Reshaping an antibody Fv against a DUF2513 domain-containing protein

The starting design is an antibody Fv that sits across the strands and loops of a DUF2513 domain-containing protein from Pseudomonadota, mainly through its heavy chain. All structures and binding effects here are predictions, not measurements, and may be mistaken.

Target: MRRDMDLLRLLLLKLEALHDEAHSIYVYEYEELLIDGYTQDQVAYHLDLAVEAGLIDTGGSGVMNGFMFRRLTWEGHDFVDAVRDDDIWKKTRQGANAAGGFSLELLKDLAKGFIRKKISEHTGVEI

Starting design: VH: EVQLVESGAEVKKPGSSVKVSCKASGGSSRRIKISWVRQAPGQGLEWMGRIILTIGTARYAQKFQGRVTITADESTSTAYMELSSLRSEDTAVYYCARILTSNIARTFAYWGQGTTVTVSS VL: QSALTQPASVSGSLGQSVTISCTGTSSDLGYYNFLSWYQQHPGKAPNLMIYDTNRASGVSNRFSGSKSGNTASLTISGLQAEDEADYYCSSLTSDFLRVFGGGTKLTVL

Predicted structure:
């Protein structure tokens, strides 16, 4: 199964939007986290990758046929904040494709670069 | 804090239907799962089904498949259980219960007060 | 008919310990199945006592749960009159259905 960065982004955004309590672990059933155009196996696989990458804190060692979630980590928030805007994400993906690969670090760097460019165009201030 | 409030007691005739409501308050407004559990007089607890409010998807115990319909109104954080073709054996207390959000065992930490449904001819 | 088997009744004297068993198949009460225990006094809703092997908030340390193979146990030490109630085990099956044991009436002598 190939890592899909669009799916990873959409899952993290969904988890952020659903997280409306300042405390406690919630166990999602996978059907709560489905993304149109992706299978449940793809969703489960990418959630596991997000945990391995340190983007999600599950608060425990896991559960049968469900996904434990406590919060996005600092790193998870940093990634999501960088790629939340659809226009920034589109440009980031285009830049990563031109570079011949995808890594979390490359995508963050590209997204931050496009954010800086957008600020400069809007304000006339180089940063 | 989490609370569950059910609708009032009902007396029904055989062959009719009953619809019980369960309003959740407190805790998460976006991560709500409600189960329905009944208990006939002098009998044990019997799980009927559950609904996930955000997606409106219900699952049913096989015994109740075809007679029970569980629905929800996410905007009011309310679940409904409707049992059709009532028989005297359906006389029971009907509880709603909510899964504890900090519990990996998916257990029922919060219960409604129970709704007594009496089916008599 | 319940998928989890409990004794119909158990009894013990004040200050004694009792154990209530709960047995199922590996699909109903195996290593990965989550177990819970509920106490119910007459006319009241059930109250969560144990989830997996942990006590629920506010539950006395006289209550403990364990699980070995396809058998779970609830142990109540230092029996008190208020412990007289019905006790139910429950699990989430491998098919994501909830089941309850038949219940055990605890009598405190």
């Amino acid at each position: 199964m190939r890592r899909d960065m669009d799916l990873l982004r959409l899952l993290l955004l969904k988890l952020e939007a659903l997280h409306d309590e300042a405390h406690s672990i919630y166990v999602y059933e996978y059907e709560e986290l489905l993304i149109d155009g992706y299978t449940q196996d793809q969703v489960a696989y990418h959630l596991d990758l997000a945990v391995e990458a340190g983007l999600i804190d599950t608060g425990g060692s896991g559960v049968m046929n469900g996904f434990m979630f406590r919060r996005l980590t600092w790193e998870g928030h940093d990634f999501v904040d960088a790629v939340r805007d659809d226009d920034i994400w589109k440009k980031t993906r285009q830049g990563a494709n031109a570079a011949g690969g995808f890594s979390l670090e490359l995508l963050k760097d590209l997204a931050k670069g496009f954010i800086r460019k957008k600020i400069s165009e809007h304000t006339g201030v180089e940063i | 804090e989490v609370q569950l409030v059910e609708s009032g007691a009902e007396v029904k005739k055989p062959g009719s239907s009953v619809k019980v409501s369960c309003k959740a308050s407190g805790g998460s407004s976006r991560r709500i799962k409600i189960s329905w559990v009944r208990q006939a007089p002098g009998q044990g607890l019997e799980w009927m089904g559950r609904i996930i409010l955000t997606i409106g998807t219900a699952r049913y115990a096989q015994k109740f498949q075809g007679r029970v319909t569980i629905t929800a109104d996410e905007s009011t954080s309310t679940a409904y259980m409707e049992l059709s073709s009532l028989r005297s054996e359906d006389t029971a207390v009907y509880y709603c219960a909510r899964i504890l959000t900090s519990n990996i065992a998916r257990t029922f930490a919060y219960w409604g007060q129970g709704t007594t449904v009496t089916v008599s001819s | 008919q319940s998928a989890l088997t409990q004794p119909a009744s158990v009894s013990g004297s004040l200050g004694q310990s009792v154990t209530i068993s709960c047995t199922g198949t590996s699909s109903d009460l195996g290593y990965y199945n989550f177990l819970s225990w509920y106490q119910q006094h007459p006319g009241k809703a059930p109250n969560l006592m144990i989830y997996d092997t942990n006590r629920a908030s506010g539950v006395s340390n006289r209550f403990s749960g364990s699980k070995s193979g396809n058998t779970a146990s609830l142990t109540i030490s230092g029996l008190q009159a208020e412990d007289e109630a019905d006790y139910y085990c429950s699990s989430l099956t491998s098919d994501f259905l909830r089941v309850f044991g038949g219940g055990t009436k605890l009598t405190v002598l």

Numbering runs sequentially along each chain. Antibody residues are marked heavy or light, and unmarked residues are the target's. Heavy Ser28 to Arg31 lie along the stretch from Ala17 to Glu21, while heavy Lys33, Arg50 and Arg59 face an acidic patch of target Glu29, Glu31 and Glu32. The third heavy loop follows Ser24 to Val27, and light-chain aromatics meet Val63 to Asn65. Each mutant is built on, and compared with, the best design so far, called the incumbent.

Heavy p.Lys33Ile replaces a lysine that touches Tyr26, hydrogen-bonds to the Val27 backbone and forms salt bridges with Glu29 and Glu32. The mutant ranks better and becomes the incumbent. Isoleucine only grazes Glu32, but heavy Arg31 leaves Glu21 for Glu32 and the Val27 backbone, suggesting that neighbours can take over the lysine's role.

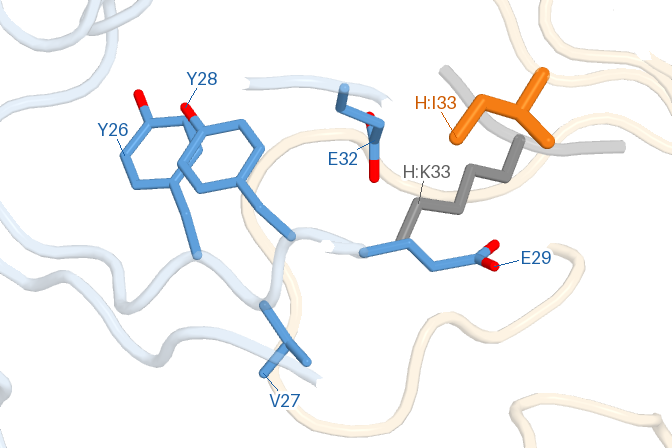
Heavy p.Lys33Ile, with the old side chain gray, the new one orange, and target Tyr26, Val27, Tyr28, Glu29 and Glu32 blue. Throughout, dashed lines are the polar contacts of just the one model drawn; the description keeps to bonds found in a majority of the models.

Heavy p.Arg106His alters an arginine that now bonds to the Val27 backbone and pairs with Glu29 and Glu32. It ranks worse. Histidine keeps the backbone bond but loses the salt bridges, probably because it is shorter and mostly uncharged.

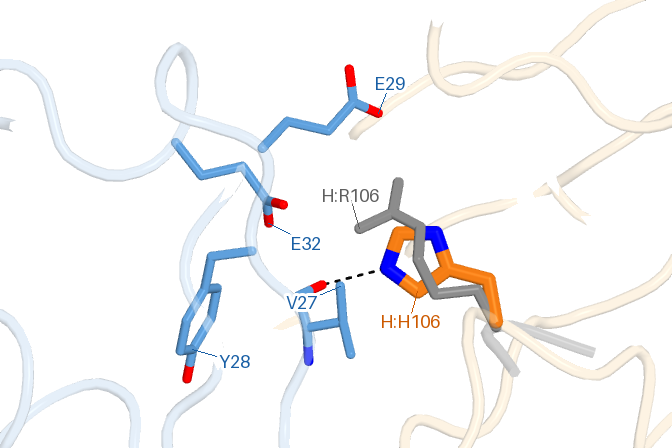
Heavy p.Arg106His beside target Val27, Glu29 and Glu32.

Heavy p.Arg30Ser/p.Thr57Ser/p.Ile104Pro/p.Arg106Gly changes residues that contact, respectively, Ala17, His19 and Asp20; Glu31; Ile25 and Val27; and Val27 and the acidic patch. The combination is predicted to be strongly damaging. Heavy Ser57 still bonds to Glu31 and heavy Pro104 meets Ile25 and Tyr26, but heavy Ser30 merely brushes Leu18 and the glycine holds nothing. The missing arginines are plausible causes, though neither is isolated.

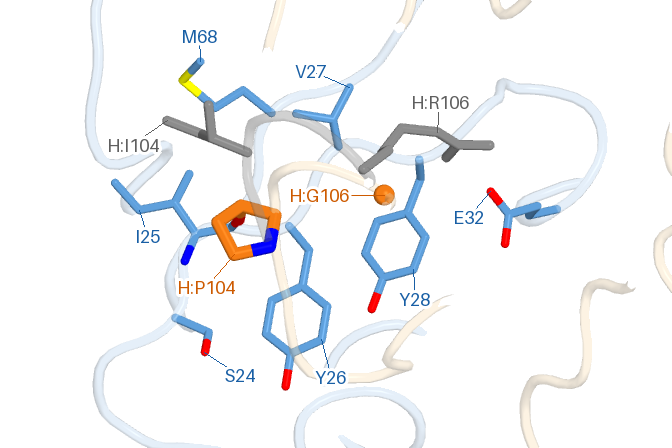
Heavy p.Ile104Pro/p.Arg106Gly with target Ser24 to Tyr28, Glu32 and Met68.

Heavy p.Arg31Trp/p.Arg59Tyr/p.Ser102Ile comes with light p.Phe96Trp. The arginines pair with Glu32 and Glu29, the serine bonds to Glu21 and Ser24, and the phenylalanine rests against Val27, Glu29, Asn65 and Gly66. This mutant ranks far worse and cannot be placed reliably on the target. Lost charge and added bulk may both contribute.

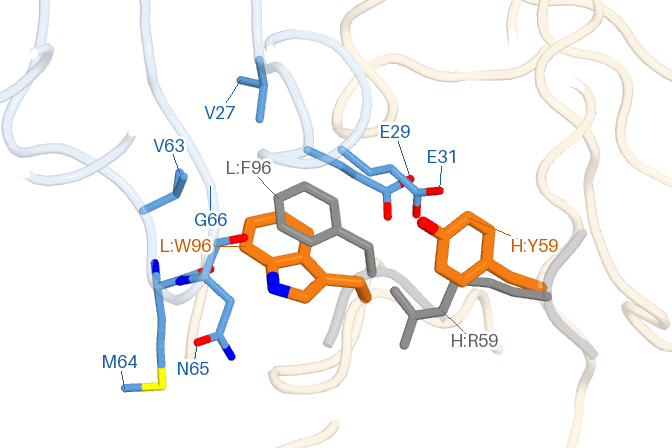
Light p.Phe96Trp and heavy p.Arg59Tyr, overlaid on the earlier pose, with target Val27, Glu29, Glu31 and Val63 to Gly66.

Heavy p.Leu53Ile affects a residue with no lasting hold on the target. It is predicted to be advantageous and is carried forward. The isoleucine also stays clear, while heavy Arg30 gains contact with Leu18, so the benefit may be indirect.

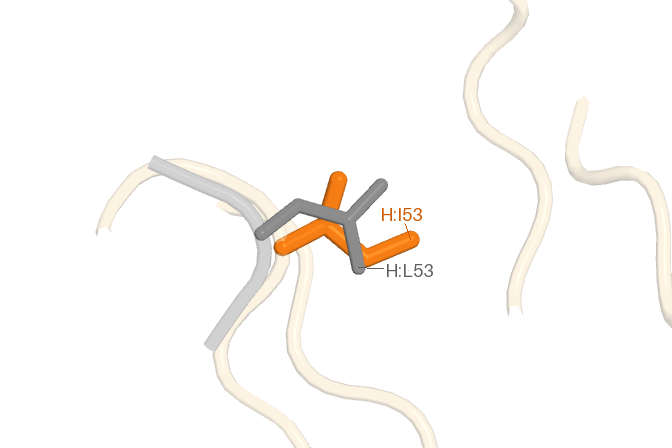
Heavy p.Leu53Ile, with no target residue close enough to draw.

Light p.Phe96Tyr adds a hydroxyl to the ring lying against Val27, Glu29, Asn65 and Gly66. The mutant ranks far worse. Tyrosine bonds to the Asn65 backbone but leaves Val27 and Gly66, and heavy Arg106 loses Glu32. Accommodating the hydroxyl seems to cost more than the new bond returns.

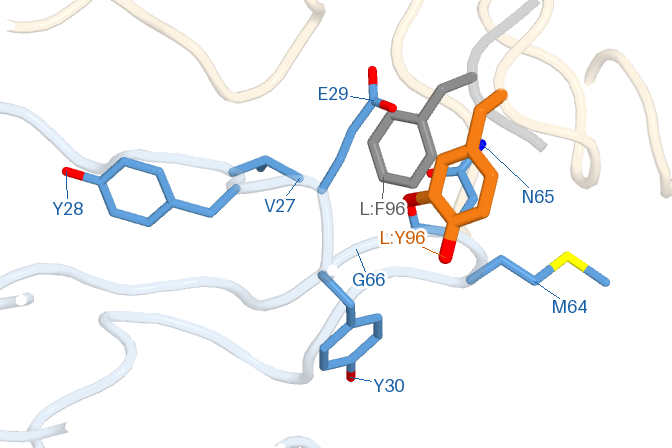
Light p.Phe96Tyr with target Val27 to Tyr30 and Met64 to Gly66.

Heavy p.Phe108Leu shrinks a side chain that does not engage the target. It is predicted to be tolerated, but like any tie it leaves the incumbent in place. Leucine adds no contact, and heavy Ile104 loses Val27 without evident cost.

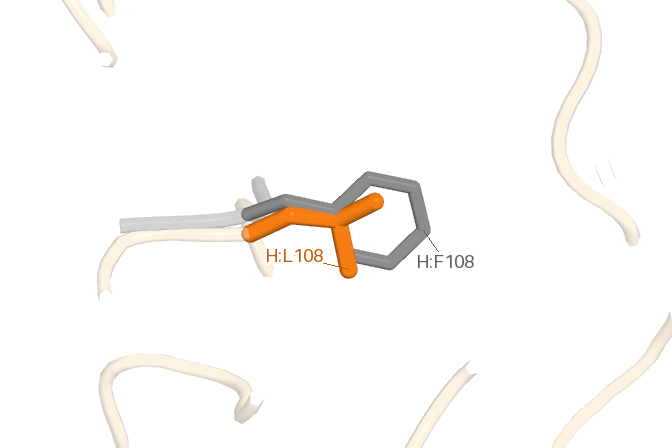
Heavy p.Phe108Leu, with no target residue nearby.

Light p.Tyr31Ala removes a ring that just brushes Ser61. The ranking hardly moves. Alanine has only glancing contact with Val63 and Met64, so this position probably contributes little.

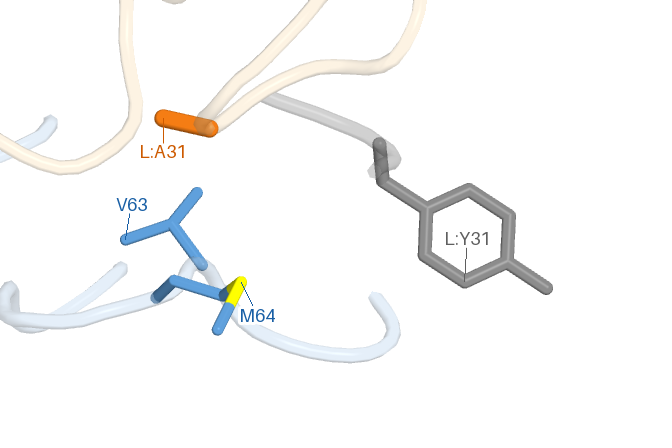
Light p.Tyr31Ala near target Val63 and Met64, with the old binder overlaid on the new pose.

Heavy p.Arg30Trp/p.Ile55Tyr/p.Arg106Lys is combined with light p.Tyr31Thr. The old heavy residues contact, in order, Ala17 to Asp20; Glu31 and Glu32; and Val27, Glu29 and Glu32, while the light tyrosine skims Ser61. The result ranks far worse. Heavy Tyr55 gains bonds to Lys14 and the Glu32 backbone, but the tryptophan retains only Leu18 and heavy Lys106 misses Glu29. The losses may outweigh the gains, though blame cannot be apportioned.

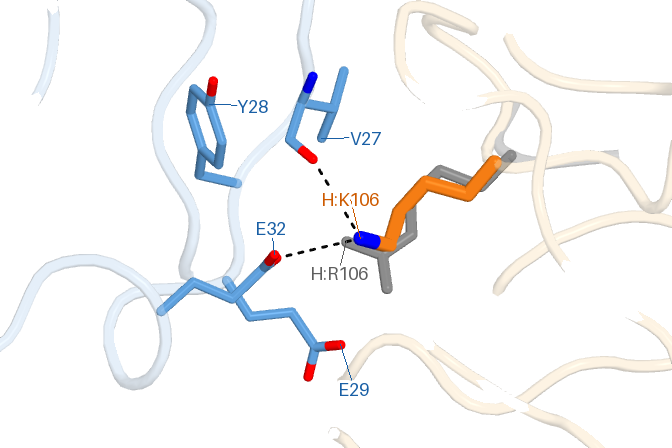
Heavy p.Arg106Lys beside target Val27, Glu29 and Glu32.

Heavy p.Arg30Asn/p.Ser102His/p.Arg106Phe with light p.Asp95Gln changes the same arginines, plus a serine bonded to Glu21 and an aspartate bonded to Asn65. It is predicted to be severely damaging. Heavy Asn30 keeps only the Ala17 bond, the histidine touches Glu21 and Ser24, the phenylalanine scarcely reaches Val27, and the glutamine disengages. Losing charge opposite the acidic patch is again a likely contributor.

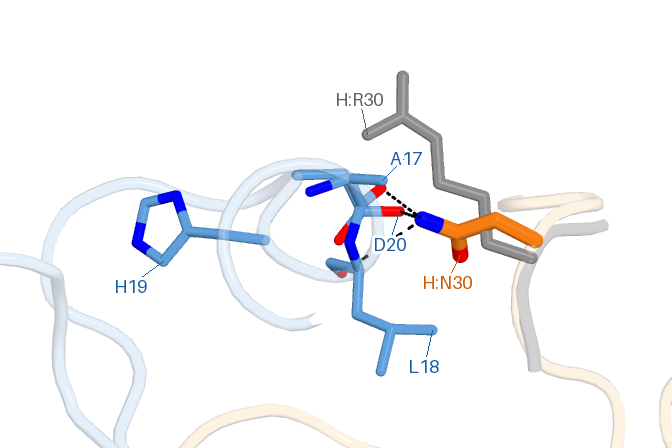
Heavy p.Arg30Asn with target Ala17 to Asp20.

Heavy p.Arg30Lys/p.Thr57Ser/p.Leu100Gly/p.Ile104Pro replaces the arginine along Ala17 to Asp20, the threonine bonded to Glu31, a leucine without a target partner, and the isoleucine against Ile25 and Val27. The mutant ranks better, and all four substitutions enter the incumbent. Lysine preserves the arginine's contacts except His19, serine keeps Glu31, glycine stays clear, and proline keeps Ile25. These contacts do not explain the gain, though glycine and proline may reshape the loop. The serine and proline also appeared in a far worse mutant, so their company evidently matters.

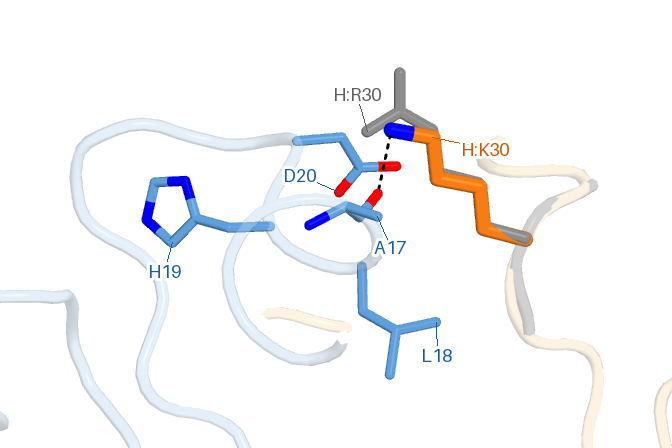
Heavy p.Arg30Lys with target Ala17 to Asp20.

Heavy p.Arg50Leu exchanges an arginine paired with Glu29 and Glu31 for a hydrophobic residue. It ranks far worse, and no dependable binding arrangement emerges. As the only change, it suggests that these salt bridges anchor the complex.

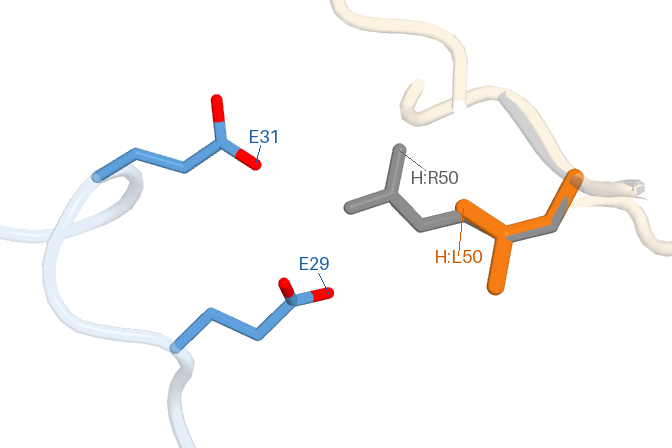
Heavy p.Arg50Leu, overlaid on the earlier pose, with target Glu29 and Glu31.

Light p.Asn33Asp puts a charge at a position lacking stable target contact. It is predicted to be tolerated, without gain. Aspartate finds no partner either, and light Tyr32 lets go of Met64.

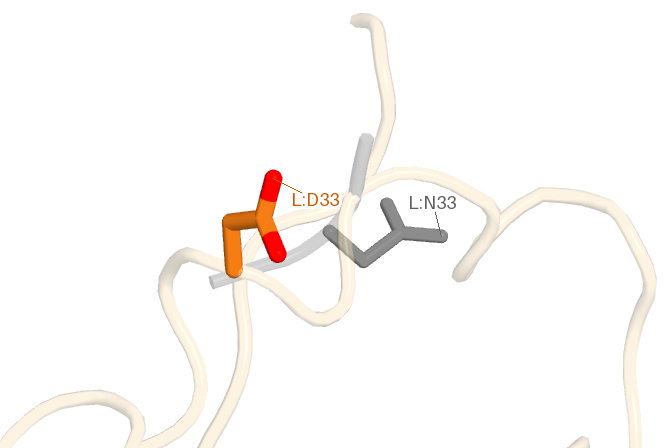
Light p.Asn33Asp, with the old binder overlaid on the new pose and no target residue nearby.

Heavy p.Ala105Ser adds a hydroxyl to a loop residue that has no regular target partner. The mutant ranks level with the incumbent, presumably because serine remains just as uninvolved.

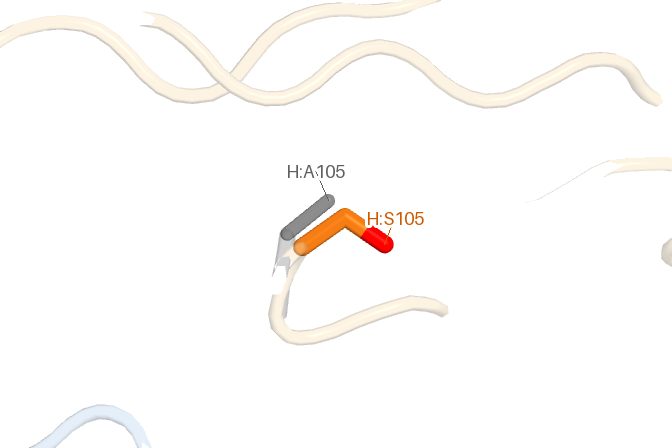
Heavy p.Ala105Ser, with no target residue in range.

Heavy p.Ala58Thr enlarges another residue outside the contact surface. The predicted effect is neutral. Threonine makes no lasting contact, and there appears to be room for it.

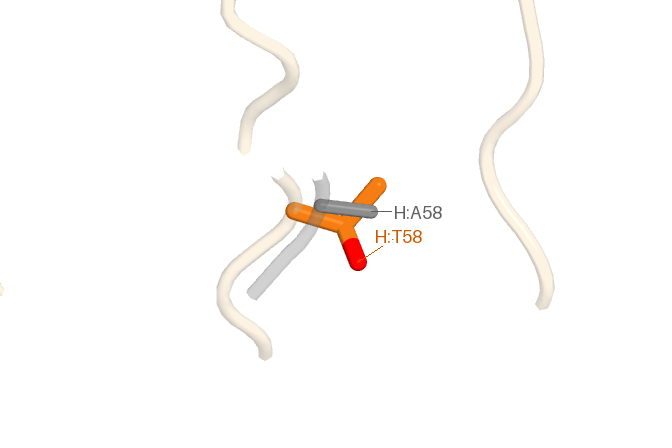
Heavy p.Ala58Thr, with no target residue close by.

Heavy p.Ser57Asn/p.Thr101Ile/p.Arg106Asp is joined by light p.Tyr32Leu. The old residues engage, respectively, Glu31; Glu21; Val27, Glu29 and Glu32; and Val63 and Met64. This mutant ranks far worse. Asparagine retains Glu31 and isoleucine meets Glu21 and Ser24, but the aspartate and leucine both lose their hold. Repulsion between heavy Asp106 and the acidic patch is a reasonable, if unisolated, explanation.

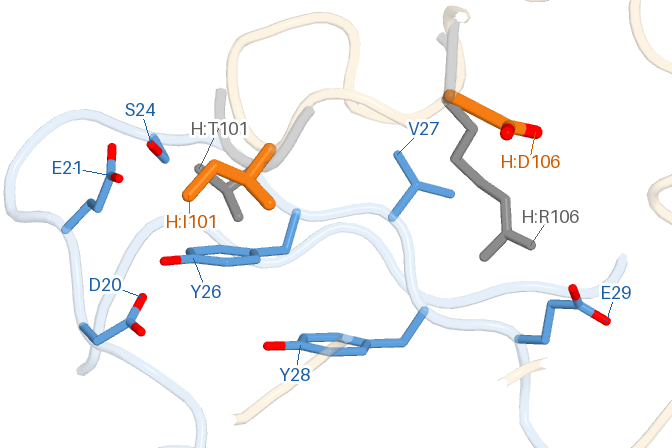
Heavy p.Thr101Ile/p.Arg106Asp with target Glu21, Ser24, Val27 and Glu29.

Heavy p.Pro104Leu replaces the proline resting on Ile25. It ranks worse. Leucine has no stable contact, and although heavy Ser102 gains a backbone bond with Ile25, heavy Arg106 loses Glu29 and its bond to Val27. Proline may help hold this version of the loop so that the arginine reaches its partners.

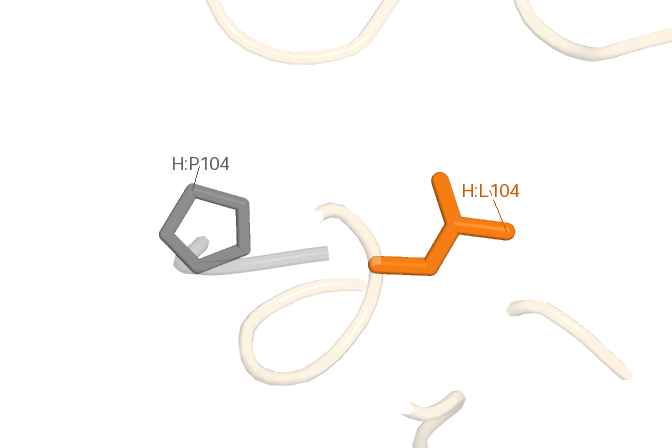
Heavy p.Pro104Leu, with the old binder overlaid on the new pose and no target residue nearby.

The best design overall carries heavy p.Arg30Lys/p.Lys33Ile/p.Leu53Ile/p.Thr57Ser/p.Leu100Gly/p.Ile104Pro and an unchanged light chain. It ranks far better than the start, and its interface is predicted with moderate confidence.

Final design: VH: EVQLVESGAEVKKPGSSVKVSCKASGGSSKRIIISWVRQAPGQGLEWMGRIIITIGSARYAQKFQGRVTITADESTSTAYMELSSLRSEDTAVYYCARIGTSNPARTFAYWGQGTTVTVSS VL: QSALTQPASVSGSLGQSVTISCTGTSSDLGYYNFLSWYQQHPGKAPNLMIYDTNRASGVSNRFSGSKSGNTASLTISGLQAEDEADYYCSSLTSDFLRVFGGGTKLTVL

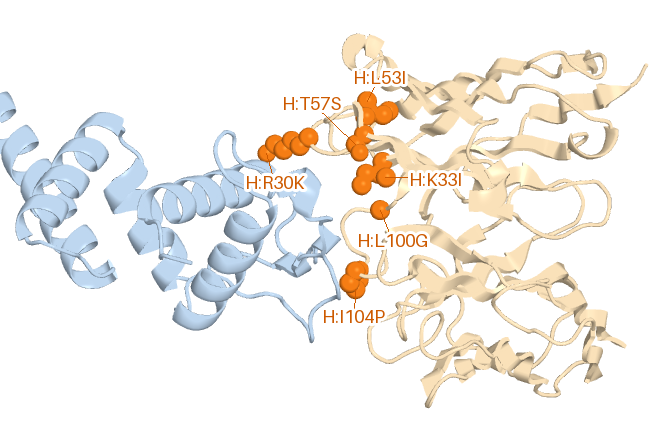
The final complex, with the target pale blue, the binder pale orange and side chains that differ from the start as orange spheres.

Against this target, the predictions favor well-placed positive charge opposite Glu29, Glu31 and Glu32. The evidence is clearest for heavy Arg50 and heavy Arg106, while heavy Arg31 and heavy Arg59 join the network but were changed only in combination. Placement seems to matter more than total charge, since heavy position 33 does better with isoleucine than lysine.

Around that core, they favor phenylalanine at light 96, between the Val27 strand and the Asn65 loop, and proline over leucine at heavy 104. Less directly, they support a long basic side chain at heavy 30, a small hydrogen-bonding one at heavy 57, and aromatics at light 32 and 34 beside Val63. The changes to avoid are stripping charge from the central arginines and adding a hydroxyl at light 96. Substitutions off the contact surface are mostly predicted to be neutral, though isoleucine at heavy 53 shows that one can help.